Nanobody substitutions at the surface of MsrB

Target, peptide methionine sulfoxide reductase MsrB: MAEYRKNPDSLSTLSPEQYRVTQQDGTERPFANEYWDNKEPGIYVDVVSGEPLFASVDKFDSGSGWPSFTKPLVTDNIVENRDMSHGMIRTEVRSAGGNSHLGHLFPDGPVDAGGMRYCINSASLRFIHRDELEQAGYGAYSTLFDD

Starting nanobody: EVQLLESGGGLVQPGGSLRLSCAASGFTFRNYFMSWVRQAPGKGPEWVSGIDSYDGMTYYADSVQGRFTISRDNSKNTLYLQMNSLRAEDTAVYYCARPLLHRRRRSDNILDLFSRGQGTLVTVSS

The predicted pose of the binder on its target:
């Protein structure tokens, strides 16, 4: 069982945008971030801790301009907090092990997939392509992509 | 059954203002993230602004930030775009857009992510 936490080496290698988003609760620009239109099969892990967070099989085109998912890959890796910034009530989503800001949760997702939208900043994520899962230590997730 | 009807476009001088409206029907309007997308002549489509479901956050492309204001009236099923300080580069057909919410679908054109109306033409010219 993997224990995920902030890794000092991972923090030191973050780009300024990755740091701003994950550590300082920043939000990326819509339609101008790495993964909003990524269609490749694989999983998304916390850029800080490496903990698995989302999978391509749960990704959908939300029209918001950020990567959007119907559910987490690992429910225990996701923490939801009430966020009252900007004078509005939203549900913030953070990683449990890395304590990275990921984004927000909205009840406006596809009804046939449970009605939820996990709206996530690309700068919080690192994509691991299905063909690299075993080599990268995520082989437990390879069967997500079997037909 | 999703219907989106844009209105309010027209010819306006640089520096002028217009307010676009979009009447929505055939779906539960308040439950959807809504957007304005525009397409200038000879250019690809550009997302302009979006607003979260209910009365949530608003979002803007850099090209319109500070000049345009998106809003919604959920009791009237209507989306608005107030456009101030208009410039020649704002000339485009403006579409009211509701996401299709496709799962695992490829789309290279952002207009294909949405149900949209026929659009309303905004022309900014002297």
């Amino acid at each position: 069982m993997a224990e995920y936490r902030k890794n000092p080496d991972s923090l030191s290698t973050l780009s300024p945008e990755q740091y701003r988003v994950t550590q300082q609760d920043g939000t990326e620009r819509p339609f101008a971030n790495e993964y909003w239109d990524n269609k490749e099969p694989g999983i998304y892990v916390d850029v800080v801790s490496g903990e698995p967070l989302f999978a391509s099989v749960d990704k959908f085109d939300s029209g918001s301009g950020w990567p959007s998912f119907t559910k987490p890959l690992v429910t225990d890796n996701i923490v939801e907090n009430r966020d009252m910034s900007h004078g509005m009530i939203r549900t913030e989503v953070r990683s449990a092990g890395g304590n990275s800001h990921l984004g927000h949760l909205f009840p406006d997702g596809p009804v046939d997939a449970g009605g939820m939208r996990y709206c996530i900043n690309s700068a919080s994520l690192r994509f691991i392509h299905r063909d690299e899962l075993e080599q990268a230590g995520y082989g437990a997730y390879s069967t997500l992509f079997d037909d | 059954e999703v219907q989106l009807l844009e209105s309010g476009g027209g010819l306006v001088q640089p520096g002028g203002s217009l307010r676009l409206s979009c009447a929505a029907s055939g779906f539960t309007f308040r439950n959807y993230f809504m957007s304005w997308v525009r397409q200038a002549p000879g250019k690809g489509p550009e997302w302009v602004s979006g607003i979260d479901s209910y009365d949530g956050m608003t979002y803007y492309a850099d090209s319109v930030q500070g000049r345009f204001t998106i809003s919604r009236d959920n009791s009237k099923n209507t989306l608005y775009l107030q456009m101030n300080s208009l410039r020649a580069e704002d000339t485009a057909v403006y579409y009211c857009a509701r996401p299709l919410l496709h799962r695992r679908r490829r789309s290279d054109n952002i207009l294909d992510l949405f149900s949209r109306g026929q659009g309303t033409l905004v022309t900014v010219s002297s």

The site on MsrB consisted mostly of loops, with aromatic residues (F31, F60, W66) among charged ones (R29, D61, D108) and a run of small ones, S62, G63 and S64. In the starting complex, the binder's framework met target R29, P30 and F31. Its CDR2 reached W66, H86, M88 and R90, and its CDR3 lay along the stretch from F60 to G63. Numbering is sequential along each chain and follows no antibody scheme.

All structures and binding effects described here were computed, and none was measured. Each mutant was built from and compared with the incumbent, the best design up to that point.

1. With L101P, the binder was predicted to grip the target far more loosely than the starting design. L101, in CDR3, had packed against target F60 and S62, whereas the mutant had no reliable bound arrangement. Proline shortens the hydrophobic reach and restricts the backbone, and either effect could have mattered.

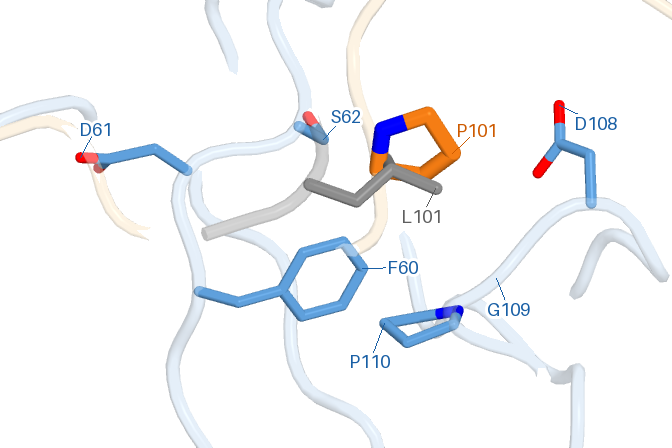
L101P, with the old side chain in gray, the new one in orange, and target residues including F60, S62 and D108 in blue. The close-ups each come from a single predicted structure, whose polar contacts are dashed; the discussion ignores those that don't recur across predictions.

2. R104W was a large regression in predicted binding. R104 of CDR3 had made no lasting contact with the target, yet with tryptophan the binder could not be placed confidently. The starting contacts did not explain this loss.

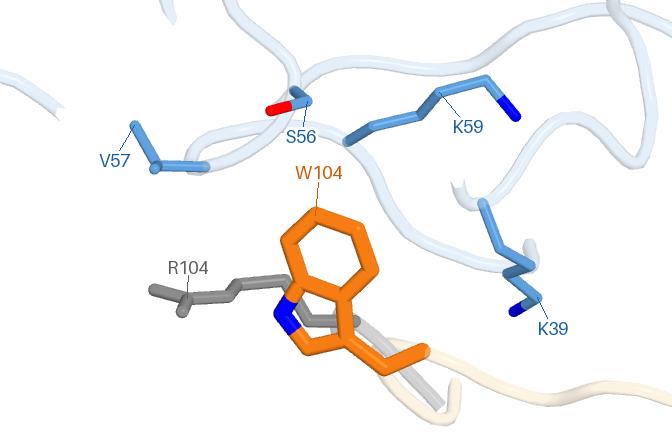
R104W with target K39, S56, V57 and K59.

3. The L101K mutant was dropped, with far worse computed binding. Leucine's packing against target F60 and S62 gave way to an uncertain complex. Lysine is long but unbranched and charged, and was probably a poor replacement beside an aromatic ring.

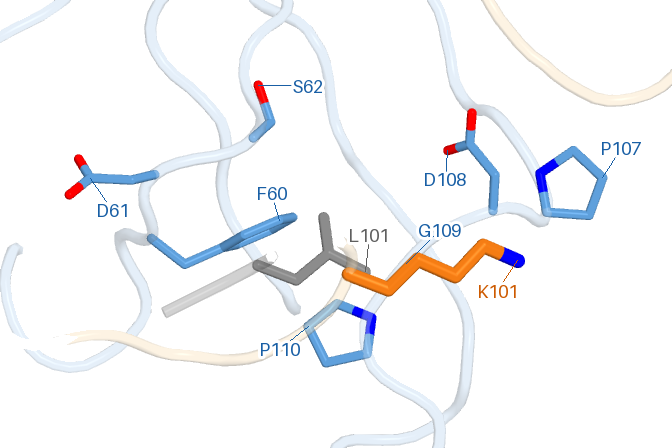
L101K with target F60, D61, S62 and D108.

4. Incorporating L101G was predicted to reduce affinity sharply. Glycine removed the side chain that had rested on target F60 and S62, and no dependable binding mode remained. Together with proline and lysine, it suggested that this position needed leucine's nonpolar bulk.

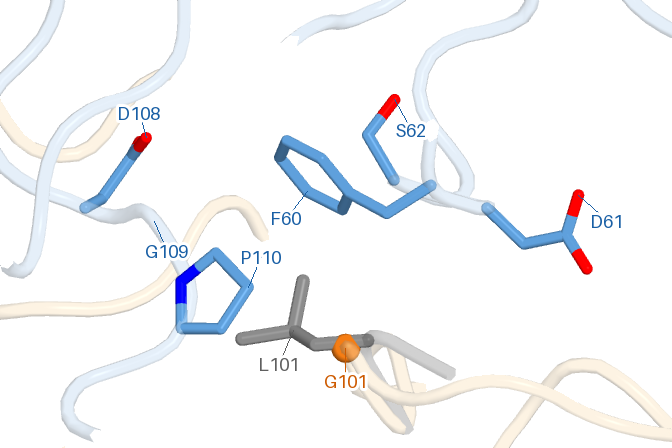
L101G laid onto the earlier design's pose, with target F60, S62 and D108.

5. The binder bearing S107Q performed about like the incumbent in predicted binding and was not kept. S107, in CDR3, had lacked a steady partner, while the longer glutamine hydrogen-bonded to target D61. Elsewhere, binder R103 lost its packing on target A113. The changes may have cancelled, or the new bond may have offered little over bonding to water.

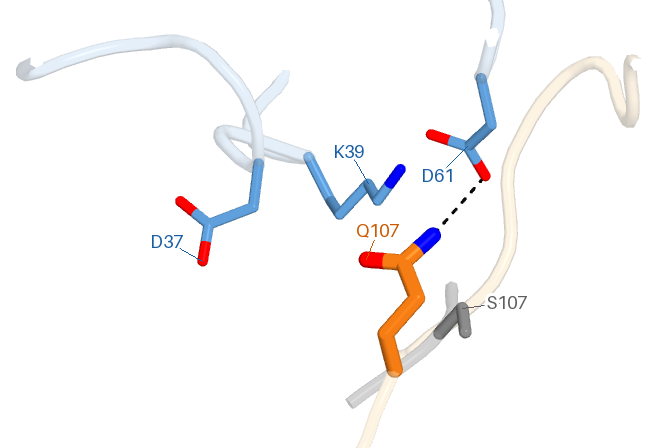
S107Q with target D37, K39 and D61.

6. Once S35G was made, the modelled grip was far looser than the incumbent's. S35 of CDR1 had only grazed target G63, but the mutant had no convincing placement. So light a contact hardly explained the result, and the serine may instead have supported the nanobody's own structure.

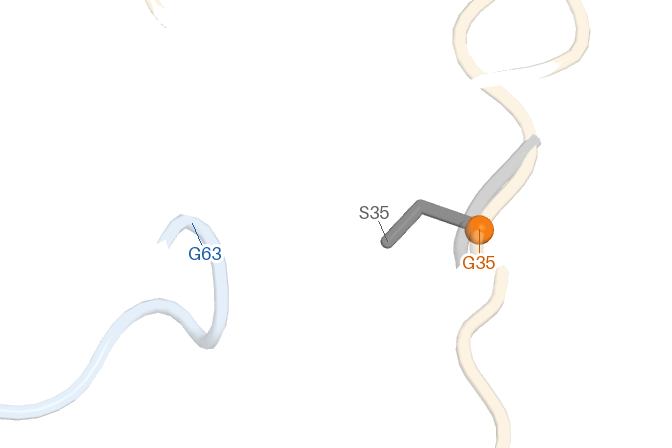
S35G laid onto the earlier design's pose, with target G63.

7. S107K brought essentially no change in predicted binding, so serine stayed. Lysine brushed target K39, where serine had held no regular contact, and binder D62 lost its packing on target R29. As with glutamine, the position appeared to tolerate a longer polar side chain without profiting from it.

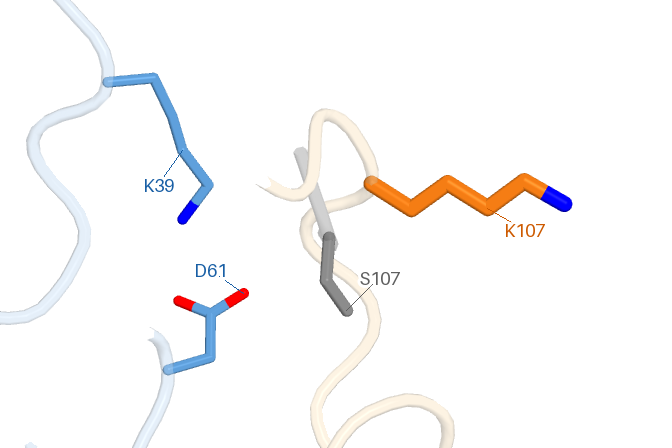
S107K with target K39 and D61.

8. The I110V mutant was set aside, with much poorer predicted binding. I110 of CDR3 had leaned on target F31, and with valine the complex was poorly defined. Valine is only one carbon smaller, which suggested that this contact depended on isoleucine's full reach.

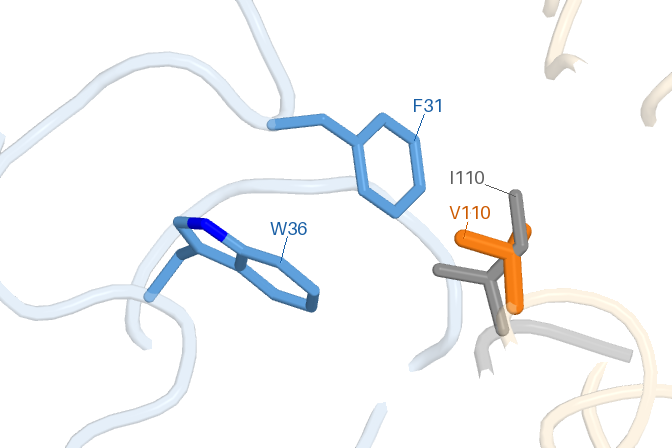
I110V with target F31 and W36.

9. Introducing H102R greatly reduced computed affinity. H102, in CDR3, had formed a backbone-to-backbone hydrogen bond with target D61, and the mutant gave no trustworthy pose. Arginine has the same backbone groups, so its long, charged side chain may have disturbed the loop's fit.

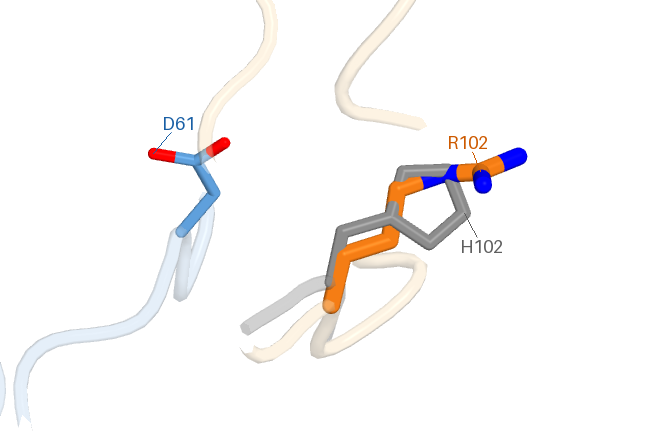
H102R with target D61.

10. The binder bearing R106N outperformed the incumbent in predicted binding and replaced it. R106 of CDR3 had only skimmed target K39, whereas asparagine packed against it, plausibly because two positive charges no longer met. The pose also shifted. Binder F33 moved from target S64 to P30, binder W47 gained packing on R29, and binder Y54 on M88. Binder D52 left target F106, and binder S53 lost its hydrogen bond to D108. The benefit may therefore have come from the wider rearrangement.

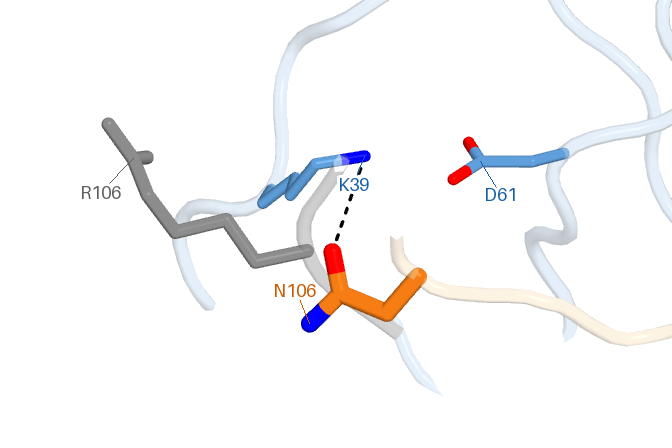
R106N with target K39 and D61.

11. With Y59I added to the R106N design, the binder was expected to hold the target far less tightly. Y59 of CDR2 had packed against target R29, P30 and W66, and isoleucine left the binding mode unresolved. A broad, flat ring probably spanned that patch in a way a short, branched chain could not.

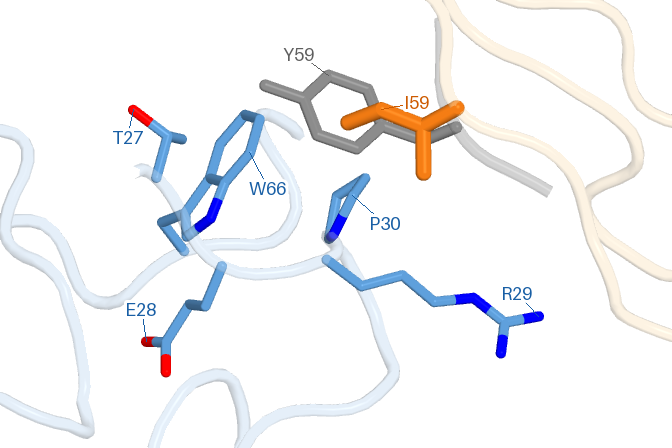
Y59I with target R29, P30 and W66.

12. H102G was an improvement in predicted binding and was carried forward with R106N. In the shifted pose, H102 had no persistent target contact, while glycine made a backbone-to-backbone hydrogen bond with target D108. Having no side chain and more backbone freedom likely let CDR3 approach this target loop closely.

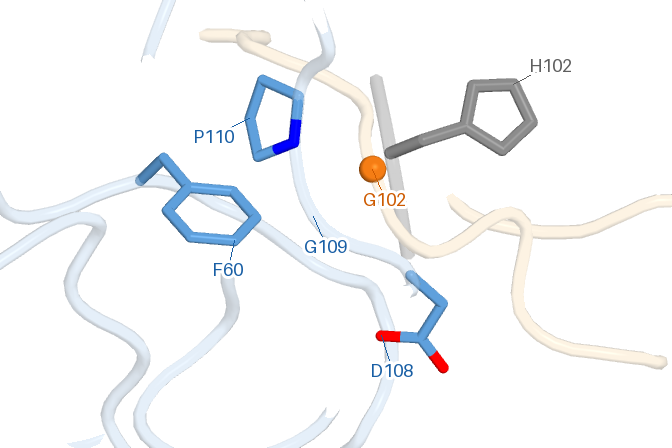
H102G with target F60, D108, G109 and P110.

13. The G102Y mutant was predicted to bind far worse and was dropped. The backbone bond to target D108 disappeared, and tyrosine made only glancing contact with F60, D61, S62 and P110. This fitted the earlier results with histidine and arginine, in that bulk here seemed to hinder a close approach.

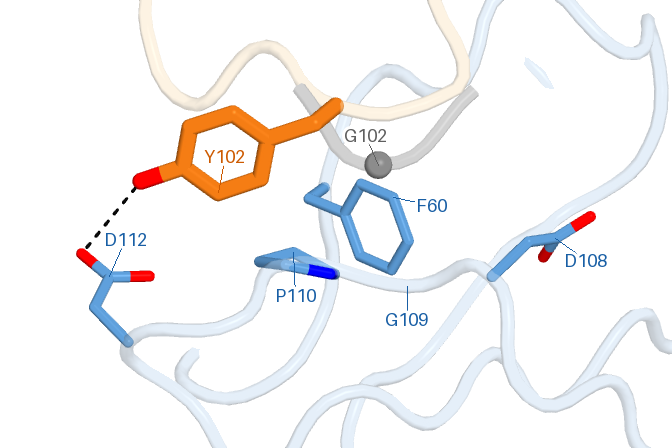
G102Y with target F60, D108, P110 and D112.

14. Incorporating L101S lowered predicted affinity steeply, so leucine stayed. In the incumbent, L101 now packed against target D108 and R117, and its backbone hydrogen-bonded to that of S62. Serine kept the bond but lost the packing, and a new contact between binder P99 and target S64 did not compensate. Leucine's side chain thus appeared important in both poses.

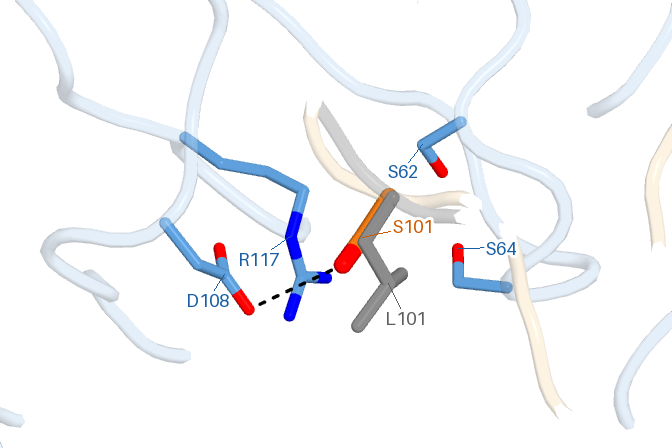
L101S with target S62, S64, D108 and R117.

15. The binder carrying S53F surpassed the incumbent in computed binding, and the substitution joined R106N and H102G. S53 of CDR2 no longer had a stable partner, whereas phenylalanine packed against target M88. Methionine's flexible, sulfur-containing side chain pairs well with aromatic rings, and covering it probably supplied the gain.

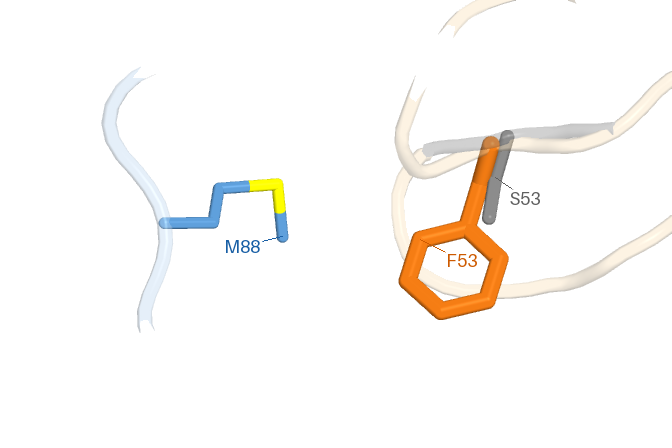
S53F with target M88.

16. After L113H, the predicted grip was far weaker than the incumbent's. L113 of CDR3 had rested on target G63, while histidine packed against D61 instead. A glycine leaves the target's backbone open to close packing, and leucine seemed to fit that surface better than a polar ring did.

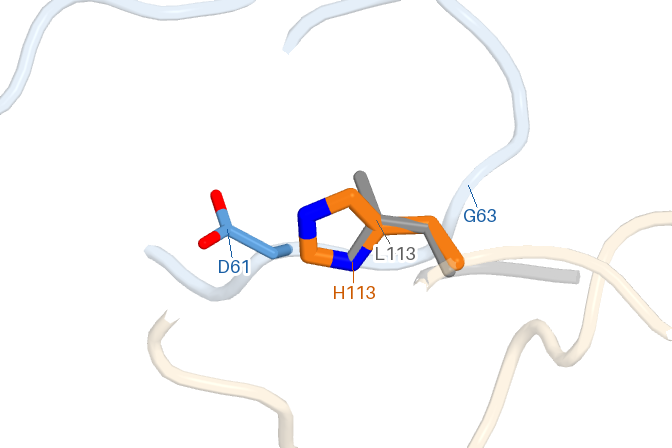
L113H with target D61 and G63.

17. L113Y was a regression in predicted binding, and the incumbent stood. Tyrosine also traded the contact with target G63 for packing on D61, but added a hydrogen bond to that aspartate. The bond may explain why the loss was smaller than with histidine, although neither ring matched leucine.

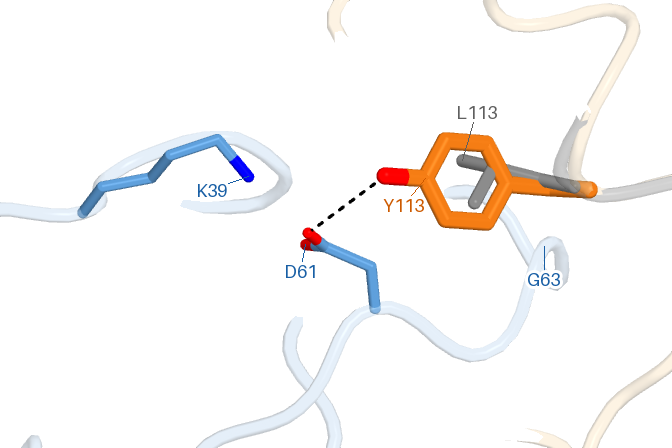
L113Y with target K39, D61 and G63.

The best design combined S53F, H102G and R106N. It was predicted to bind far better than the start, and its interface was modelled with confidence.

Final nanobody: EVQLLESGGGLVQPGGSLRLSCAASGFTFRNYFMSWVRQAPGKGPEWVSGIDFYDGMTYYADSVQGRFTISRDNSKNTLYLQMNSLRAEDTAVYYCARPLLGRRRNSDNILDLFSRGQGTLVTVSS

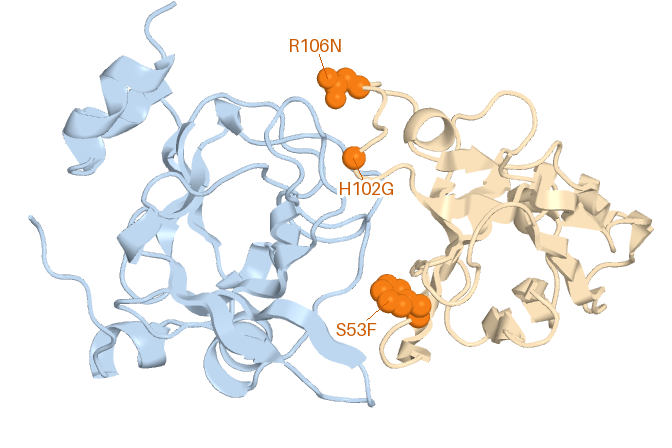
The whole final complex, with the target in pale blue, the binder in pale orange, and the side chains that differ from the start as orange spheres.

Against this target, the predictions favored aromatic side chains over two patches. On the patch formed by target R29, P30, F31 and W66 lay binder F33, W47, Y59 and F114, with R29 also held by a salt bridge from D62 and a hydrogen bond from the Y60 backbone. Around target H86 and M88 lay binder F53 and Y54, joined by D55, with Y54 hydrogen-bonding to the target backbone at D83, S85 and M88. Of these binder positions, only 53 and 59 were varied, so the roles of the others rested on the modelled structure.

In CDR3, the predictions favored close fit: leucine at 101 against target D108 and R117, glycine at 102 for a backbone bond to D108, asparagine over arginine at 106, and leucine at 113 against G63. They also favored keeping R104, which in the final complex packed on target F60 and P110 and formed a salt bridge with D112. Binder S35 and I110 resisted trimming in the starting design, while position 107 accepted glutamine or lysine without benefit. The changes to avoid were replacing L101 with a small, rigid or charged residue, adding bulk at 102, removing the ring at 59, and introducing one at 104 or 113.